# Reshaping a nanobody against the copper chaperone PCu(A)C

An aspartate sits in a loop of the Caulobacterales copper chaperone PCu(A)C, offering a binder both its negative charge and its backbone. Beside it, the target's strands present a patch of small nonpolar residues.

Target sequence: MRGWMALALLAVALSGCATAPTPMTWAFSADRQEGAKLALGVPDTDDVLLVAVCEPQSGEISLTIVGRPNDAAVLELHSGKIWQRYAGAGIGGGDSIVGAMDIQFHLRADDPVLAQVADTGELTLVLGARRQILPNGFASEHDFITACRARP

Starting nanobody: ELQLVESGGGLVQAGGSLTVSCAASGFTFSDYTMGWSRQAPGKERELVAGISSTGKTLYADTVKGRFTISRDNAKNTLYLQMNSLKPEDTAMYYCARGAFNFGLHLRLYDYWGQGTQVTVSG

Nothing here is measured in a lab: every structure and every effect is a computed prediction. Numbering runs sequentially along each chain and follows no antibody scheme.

At the start, the nanobody's CDR2 loop meets target Asp44, while CDR3 runs along the same target loop and covers target Ala27 and Ala39. Each mutant is compared with the parent, the best design so far, and its changes carry forward only if it improves on that parent. Residues belong to the binder unless marked as the target's.

## 1. Phe100 to Met

In CDR3, Phe100 lies against target Ala27, Phe28, Ser29, Lys37 and Ala39. Swapped into the parent, methionine leaves predicted binding about the same, so Phe100 stays.

Met100 covers much the same surface, trading target Ser29 for Leu38. A long nonpolar chain can apparently stand in for the ring.

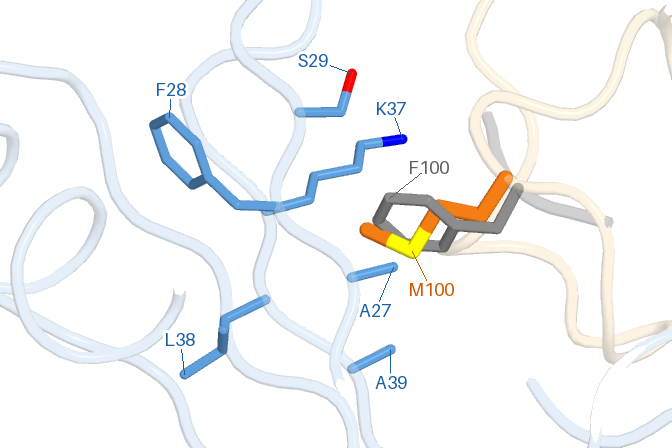
Phe100 to Met beside target Ala27, Phe28, Lys37 and Ala39, with the old side chain gray, the new one orange and target residues blue. Throughout, dashed lines are the polar contacts of just the one model drawn; only those that persist from model to model count as bonds in the text.

## 2. Leu58 to Gly, Asn101 to Gly, Arg107 to Trp

Leu58 in CDR2 touches target Asp46, and Asn101 pairs backbones with target Asp44. Arg107's contacts include a salt bridge to target Asp95. With these changes, the modelled association seems to deteriorate.

The binder's placement becomes uncertain. The glycines may loosen the loops, or tryptophan may fit poorly, but the effects cannot be separated.

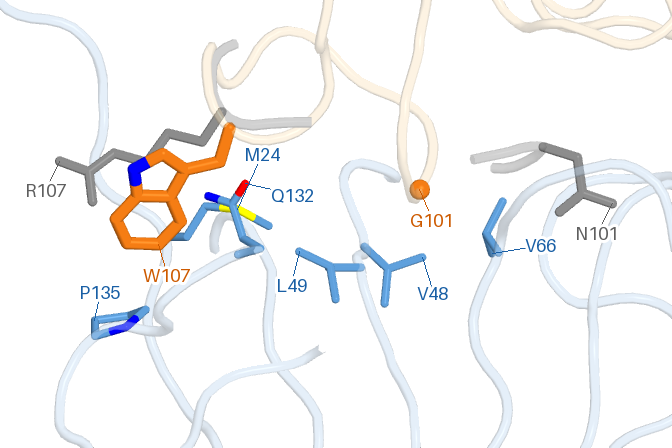
Arg107 to Trp and Asn101 to Gly near target Val48, Leu49 and Val66, with the old binder laid onto the new pose.

## 3. Ser52 to Lys, Thr54 to Lys, Phe100 to Val

Ser52 grazes target Asp44, Thr54 rests against it, and Phe100 covers the strand patch. Here is what this trio does: it lowers predicted affinity.

No reliable arrangement emerges. Lysines look attractive beside an aspartate, but may be too long for this spot, while valine may be too short to replace the ring.

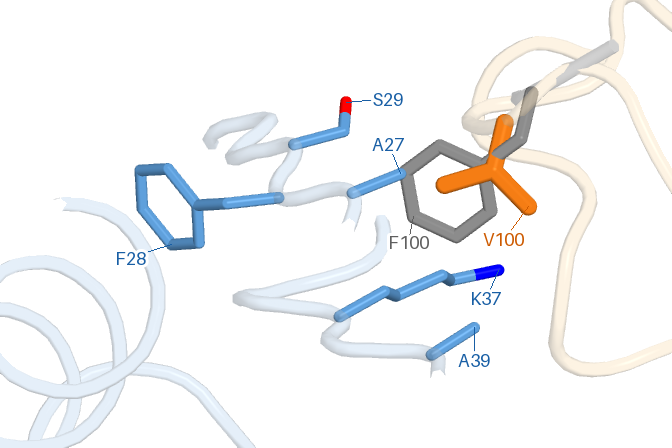
Phe100 to Val among target Ala27, Phe28, Ser29, Lys37 and Ala39.

## 4. Phe102 to Trp, Arg107 to Ile

Phe102 nestles among target Ala27, Ala39 through Pro43, and Val48. Arg107 reaches target Lys37, Val53, Ser62 and Asp95. Given both changes, the binder is expected to bind more strongly, and it becomes the parent.

The binder shifts, losing the backbone hydrogen bonds of Asn101 and Gly103 while Leu104 gains one to target Thr45. Trp102 lies on target Ala27 and Gly41 through Pro43, and Ile107 meets target Val51 and Thr64. Nonpolar packing may outweigh the lost salt bridge, though either change could be responsible.

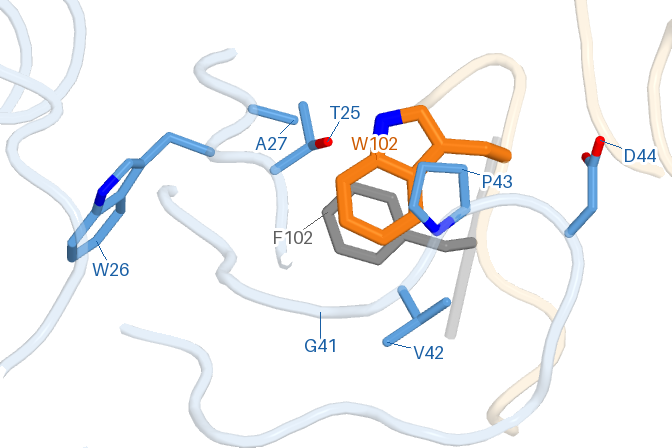
Phe102 to Trp beside target Ala27, Gly41, Val42 and Pro43.

## 5. Gly103 to Ser, His105 to Ser

Gly103 skims target Asp44 and Thr45, and His105 leans on target Asp46 and Val48. Introduced into the parent, the serines impair predicted binding.

Ser105 keeps those neighbors, Ser103 makes little contact, and other residues gain interactions, so the contacts do not explain the decline.

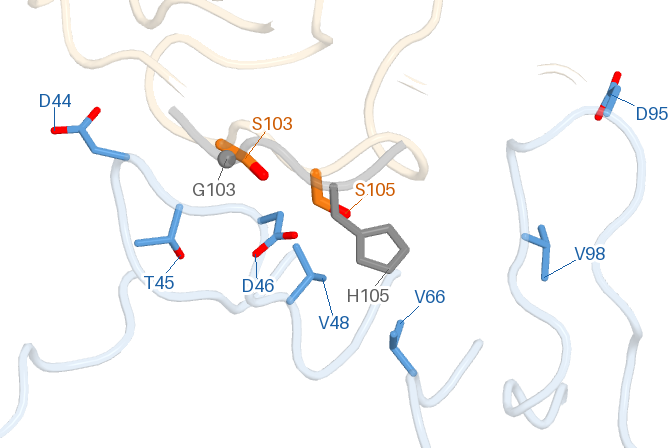
His105 to Ser and Gly103 to Ser near target Thr45, Asp46 and Val48.

## 6. Ser52 to Arg, Phe100 to Tyr, Ile107 to Asn

Ser52 now hydrogen bonds to target Asp44, Phe100 covers the patch around target Ala27, and Ile107 touches target Val51 and Thr64. With these replacements, the computed association seems to deteriorate sharply.

The complex cannot be modelled with confidence. Plausibly, tyrosine and asparagine bring polar groups onto nonpolar surfaces, while arginine crowds the target loop.

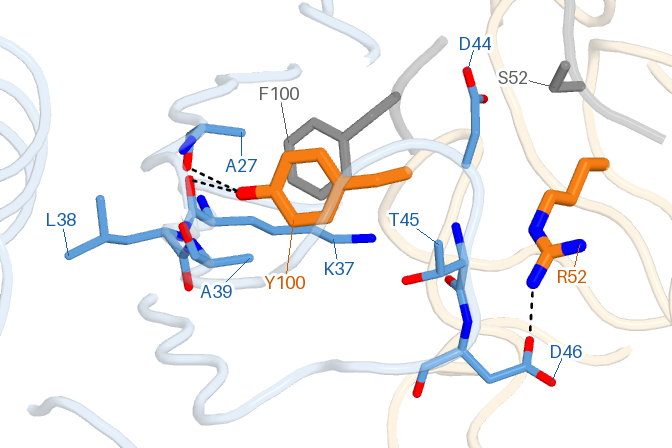
Phe100 to Tyr and Ser52 to Arg with target Ala27, Ala39 and Asp44.

## 7. Trp102 to Leu, His105 to Asn, Tyr111 to Arg

Trp102 lies along target Gly41 through Pro43, His105 against target Asp46 and Val48, and Tyr111 against target Glu34. Together, these changes lower predicted affinity.

There is no trustworthy pose to inspect. Smaller residues at 102 and 105 may give up useful packing, which could mask whatever Arg111 does.

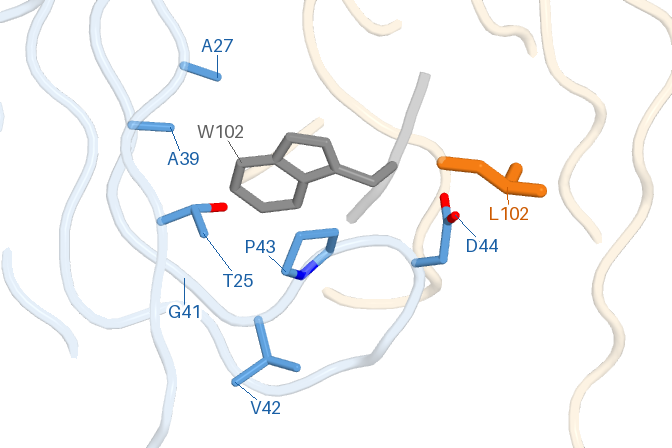
Trp102 to Leu beside target Ala27, Gly41, Val42 and Pro43.

## 8. Ser52 to Thr, Gly103 to Pro

Ser52 hydrogen bonds to target Asp44, while Gly103 only brushes that loop. Changed at both positions, the binder is predicted to bind more strongly, making this the new parent.

Thr52 keeps the hydrogen bond and adds packing against target Asp44. Pro103 hardly meets the target, but Asn101 regains its backbone bond as Leu104 loses its own. Threonine's extra methyl group or proline's restraint on CDR3 could account for the gain.

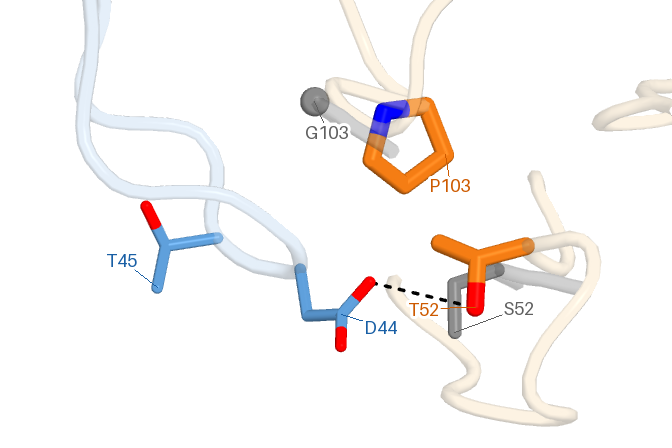
Ser52 to Thr and Gly103 to Pro beside target Asp44 and Thr45.

## 9. Trp102 to Phe, His105 to Pro

Besides its packing, Trp102 now hydrogen bonds to the backbone of target Val42 and Asp47. His105 bonds to the backbone of target Asp46 and touches target Val48. Swapped into the parent, this pair severely impairs predicted binding.

The binder finds no dependable position. Proline cannot supply histidine's hydrogen bond and may distort CDR3, although tryptophan's donor disappears too.

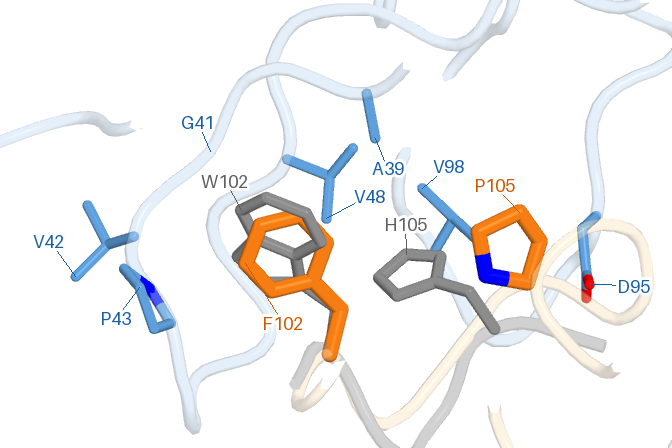
Trp102 to Phe and His105 to Pro with target Val42, Pro43, Val48 and Asp95.

## 10. Tyr111 to Arg

At the end of CDR3, Tyr111 has only glancing contact with target Gln33. With arginine here, the modelled association seems to improve, and the change is kept.

Arg111 rests on target Gln33 and forms a salt bridge with target Asp31, the likely source of the gain. This suggests that mutant 7 suffers from its other changes.

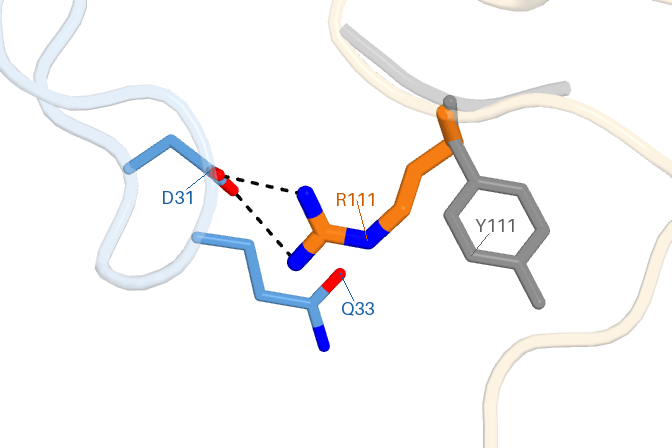
Tyr111 to Arg beside target Asp31 and Gln33.

## 11. Trp102 to Phe

Trp102 contacts target Ala27, Ala39 through Pro43, and Val48, and hydrogen bonds to the backbone of target Val42. Here is what phenylalanine does alone: it keeps predicted affinity about level. The parent retains tryptophan.

Phe102 preserves most of the packing, so the hydrogen bond appears dispensable. Pro105 becomes the likelier cause of the loss in mutant 9.

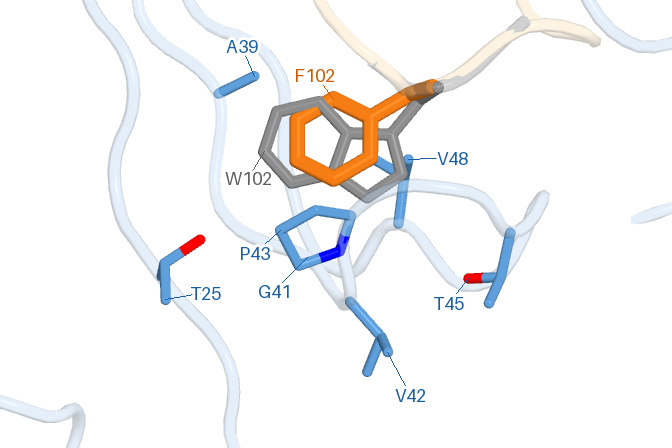
Trp102 to Phe among target Ala39, Gly41, Val42, Pro43 and Val48.

## 12. Thr52 to Arg, His105 to Pro

Thr52 sits against target Asp44. His105 bonds to the backbone of target Asp46 and touches target Val48 and Asp95. If both are replaced, the binder is expected to bind far less strongly.

Its placement is unresolved. Each change has appeared in another steep loss, which fits crowding at 52, a distorted loop at 105, or both.

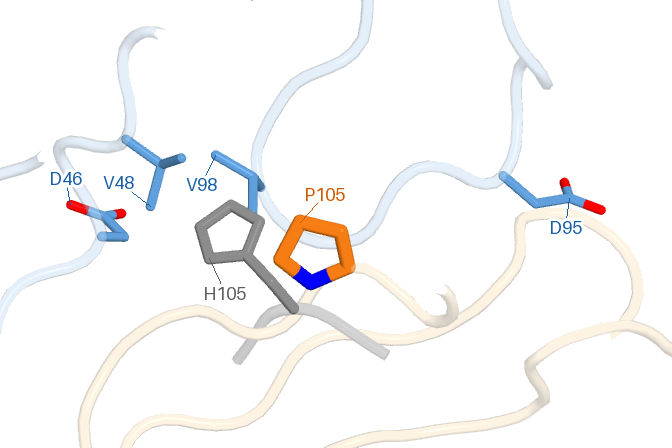
His105 to Pro near target Asp46, Val48, Asp95 and Val98.

## 13. Thr54 to Arg, Leu58 to Asn

Thr54 just reaches target Asp44, and Leu58 lies over target Thr45 and Asp46. Placed in the parent, these CDR2 changes greatly impair predicted binding.

Yet Arg54 forms a salt bridge with target Asp44, and Asn58 hydrogen bonds to target Asp46. These contacts leave the loss unexplained. In general, a new polar bond need not repay the cost of shedding water.

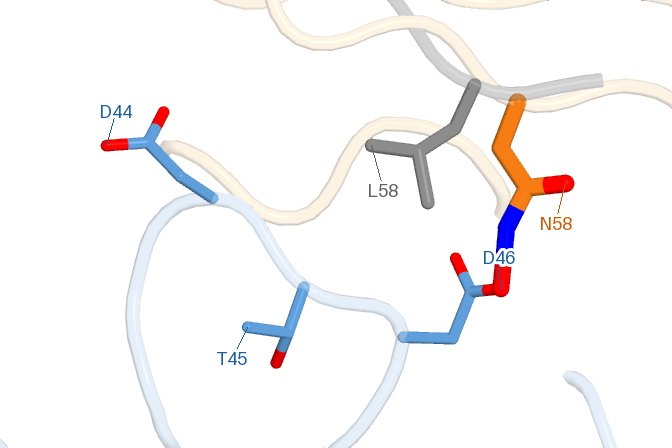
Leu58 to Asn beside target Asp44, Thr45 and Asp46.

## 14. Pro103 to Asn, His105 to Tyr, Leu108 to Trp

Pro103 grazes target Thr45, His105 bonds to target Asp46, and Leu108 touches target Val51. With these changes, the computed association seems to deteriorate badly.

No convincing complex results. The larger rings may not fit, and removing proline may reshape the loop.

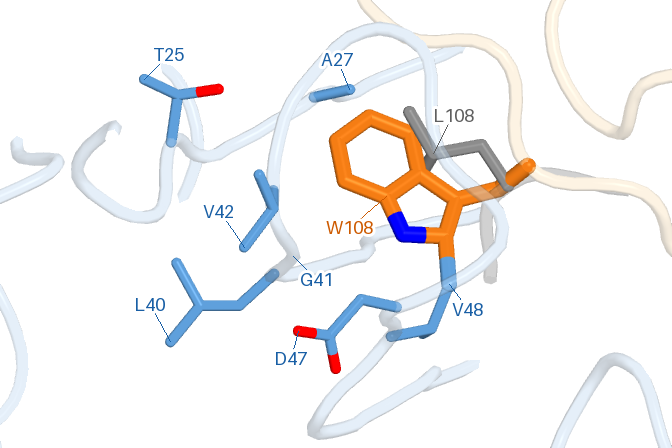
Leu108 to Trp near target Ala27, Gly41 and Val48, with the old binder laid onto the new pose.

## 15. Pro103 to Gly

Pro103 makes only faint contact with target Thr45. Restoring glycine by itself lowers predicted affinity steeply.

The binder shifts. Leu104 pairs backbones with target Thr45, while Asn101 loses its bond to target Asp44 and Trp102 its bond to target Val42. In this parent, proline probably helps by holding its neighbors in place.

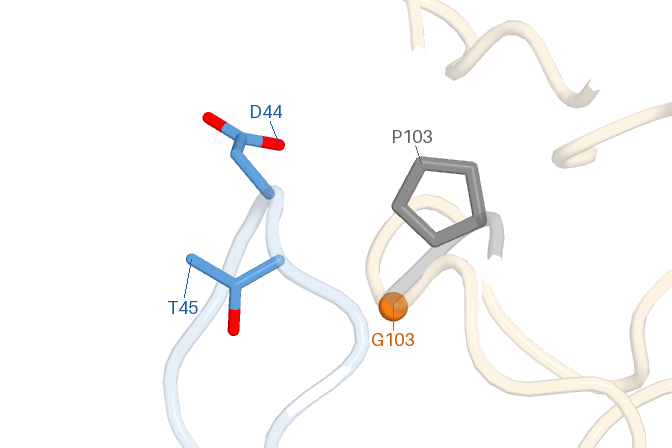
Pro103 to Gly beside target Asp44 and Thr45, with the old binder laid onto the new pose.

## 16. Thr54 to Ser, Trp102 to Phe, Pro103 to Gly

Thr54 and Pro103 lightly touch target Asp44 and Thr45, respectively, while Trp102 covers the surface around target Gly41. Given all three changes, the binder is predicted to bind more strongly, and it becomes the parent.

Ser54 hydrogen bonds to target Asp44 through both side chain and backbone, and Thr52 and Ser53 gain bonds to the same residue. Phe102 keeps tryptophan's packing partners, and Gly103 pairs backbones with target Thr45.

Glycine's effect thus depends on its company. Perhaps the smaller residues at 54 and 102 let both loops settle against the target without proline's restraint.

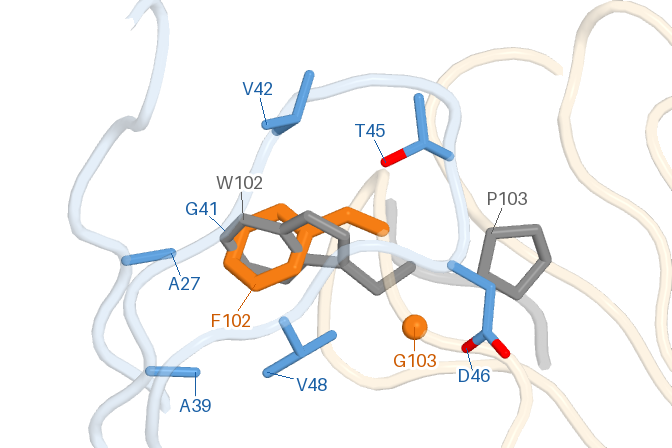
Trp102 to Phe and Pro103 to Gly with target Ala39, Gly41, Thr45 and Val48.

## 17. Thr52 to Ser, Asn101 to Gly, Tyr109 to Phe

Thr52 and the backbone of Asn101 hydrogen bond to target Asp44, and the backbone of Tyr109 bonds to target Lys37. Swapped into the parent, these changes sharply impair predicted binding.

Phe109 keeps its bond, but the binder moves. Ser52 scarcely reaches target Asp44, Gly101 has no lasting contact, and Ser53, Ser54 and Lys56 lose hydrogen bonds to that aspartate. Disruption of this network is the likely cause.

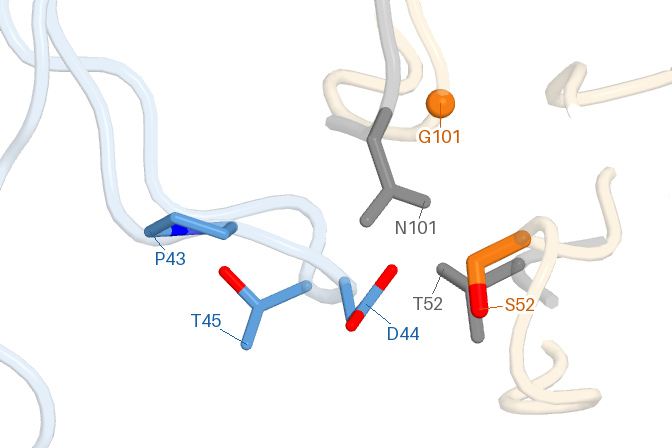
Thr52 to Ser and Asn101 to Gly beside target Pro43, Asp44 and Thr45.

## 18. Ser53 to Tyr, Asn101 to Asp, Arg111 to Phe

Ser53 and Asn101 bond through their backbones to target Asp44, and Arg111 pairs with target Asp31. With these changes, the modelled association seems to deteriorate greatly.

Tyr53 makes no stable contact, Phe111 cannot form the salt bridge, and Asp101 keeps its backbone bond but brings a negative charge close to target Asp44. Each could contribute.

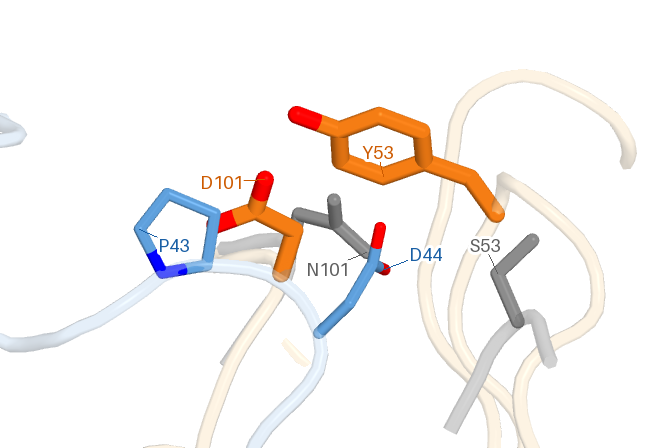
Asn101 to Asp and Ser53 to Tyr beside target Pro43 and Asp44.

## What this target wants from a binder

The best design is mutant 16, which has a confidently modelled interface and is predicted to bind far better than the start. Its net changes are Ser52 to Thr, Thr54 to Ser, Arg107 to Ile and Tyr111 to Arg.

Final nanobody: ELQLVESGGGLVQAGGSLTVSCAASGFTFSDYTMGWSRQAPGKERELVAGITSSGKTLYADTVKGRFTISRDNAKNTLYLQMNSLKPEDTAMYYCARGAFNFGLHLILYDRWGQGTQVTVSG

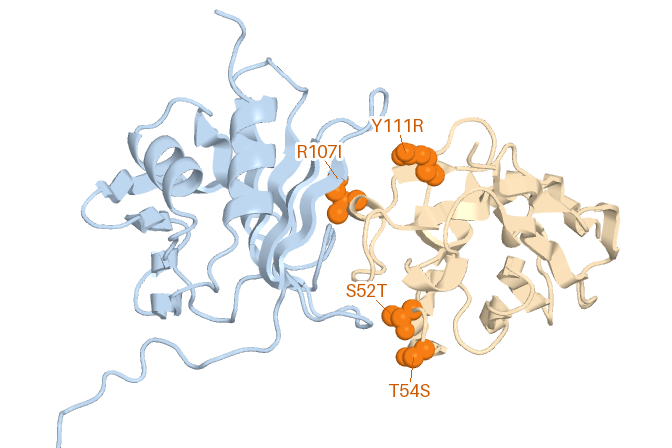
The whole final complex, with the target pale blue, the binder pale orange and side chains that differ from the start as orange spheres.

The predictions favor surrounding target Asp44 with hydrogen bonds, from small hydroxyl side chains at 52 and 54 and the backbones of Ser53 and Asn101, while Lys56 supplies the opposite charge. Over the strands and adjoining loop, they favor sizeable nonpolar residues: Phe or Met at 100, and Phe or Trp at 102. The best design also has Ile107 and Leu108, the latter against target Val51. Arg111 offers a positive charge to target Asp31 and is the only change to improve a parent on its own.

Position 103 is best chosen with its neighbors: proline is favored alongside Thr54 and Trp102, while glycine works with Ser54 and Phe102. His105, which bonds to target Asp46, and Asn101 look worth keeping, since every mutant replacing either fares worse.

The predictions disfavor designs with long basic side chains at 52 or 54, glycine or a negative charge at 101, or proline at 105. All of these warnings come from combined changes, so the blame on any single residue remains an inference.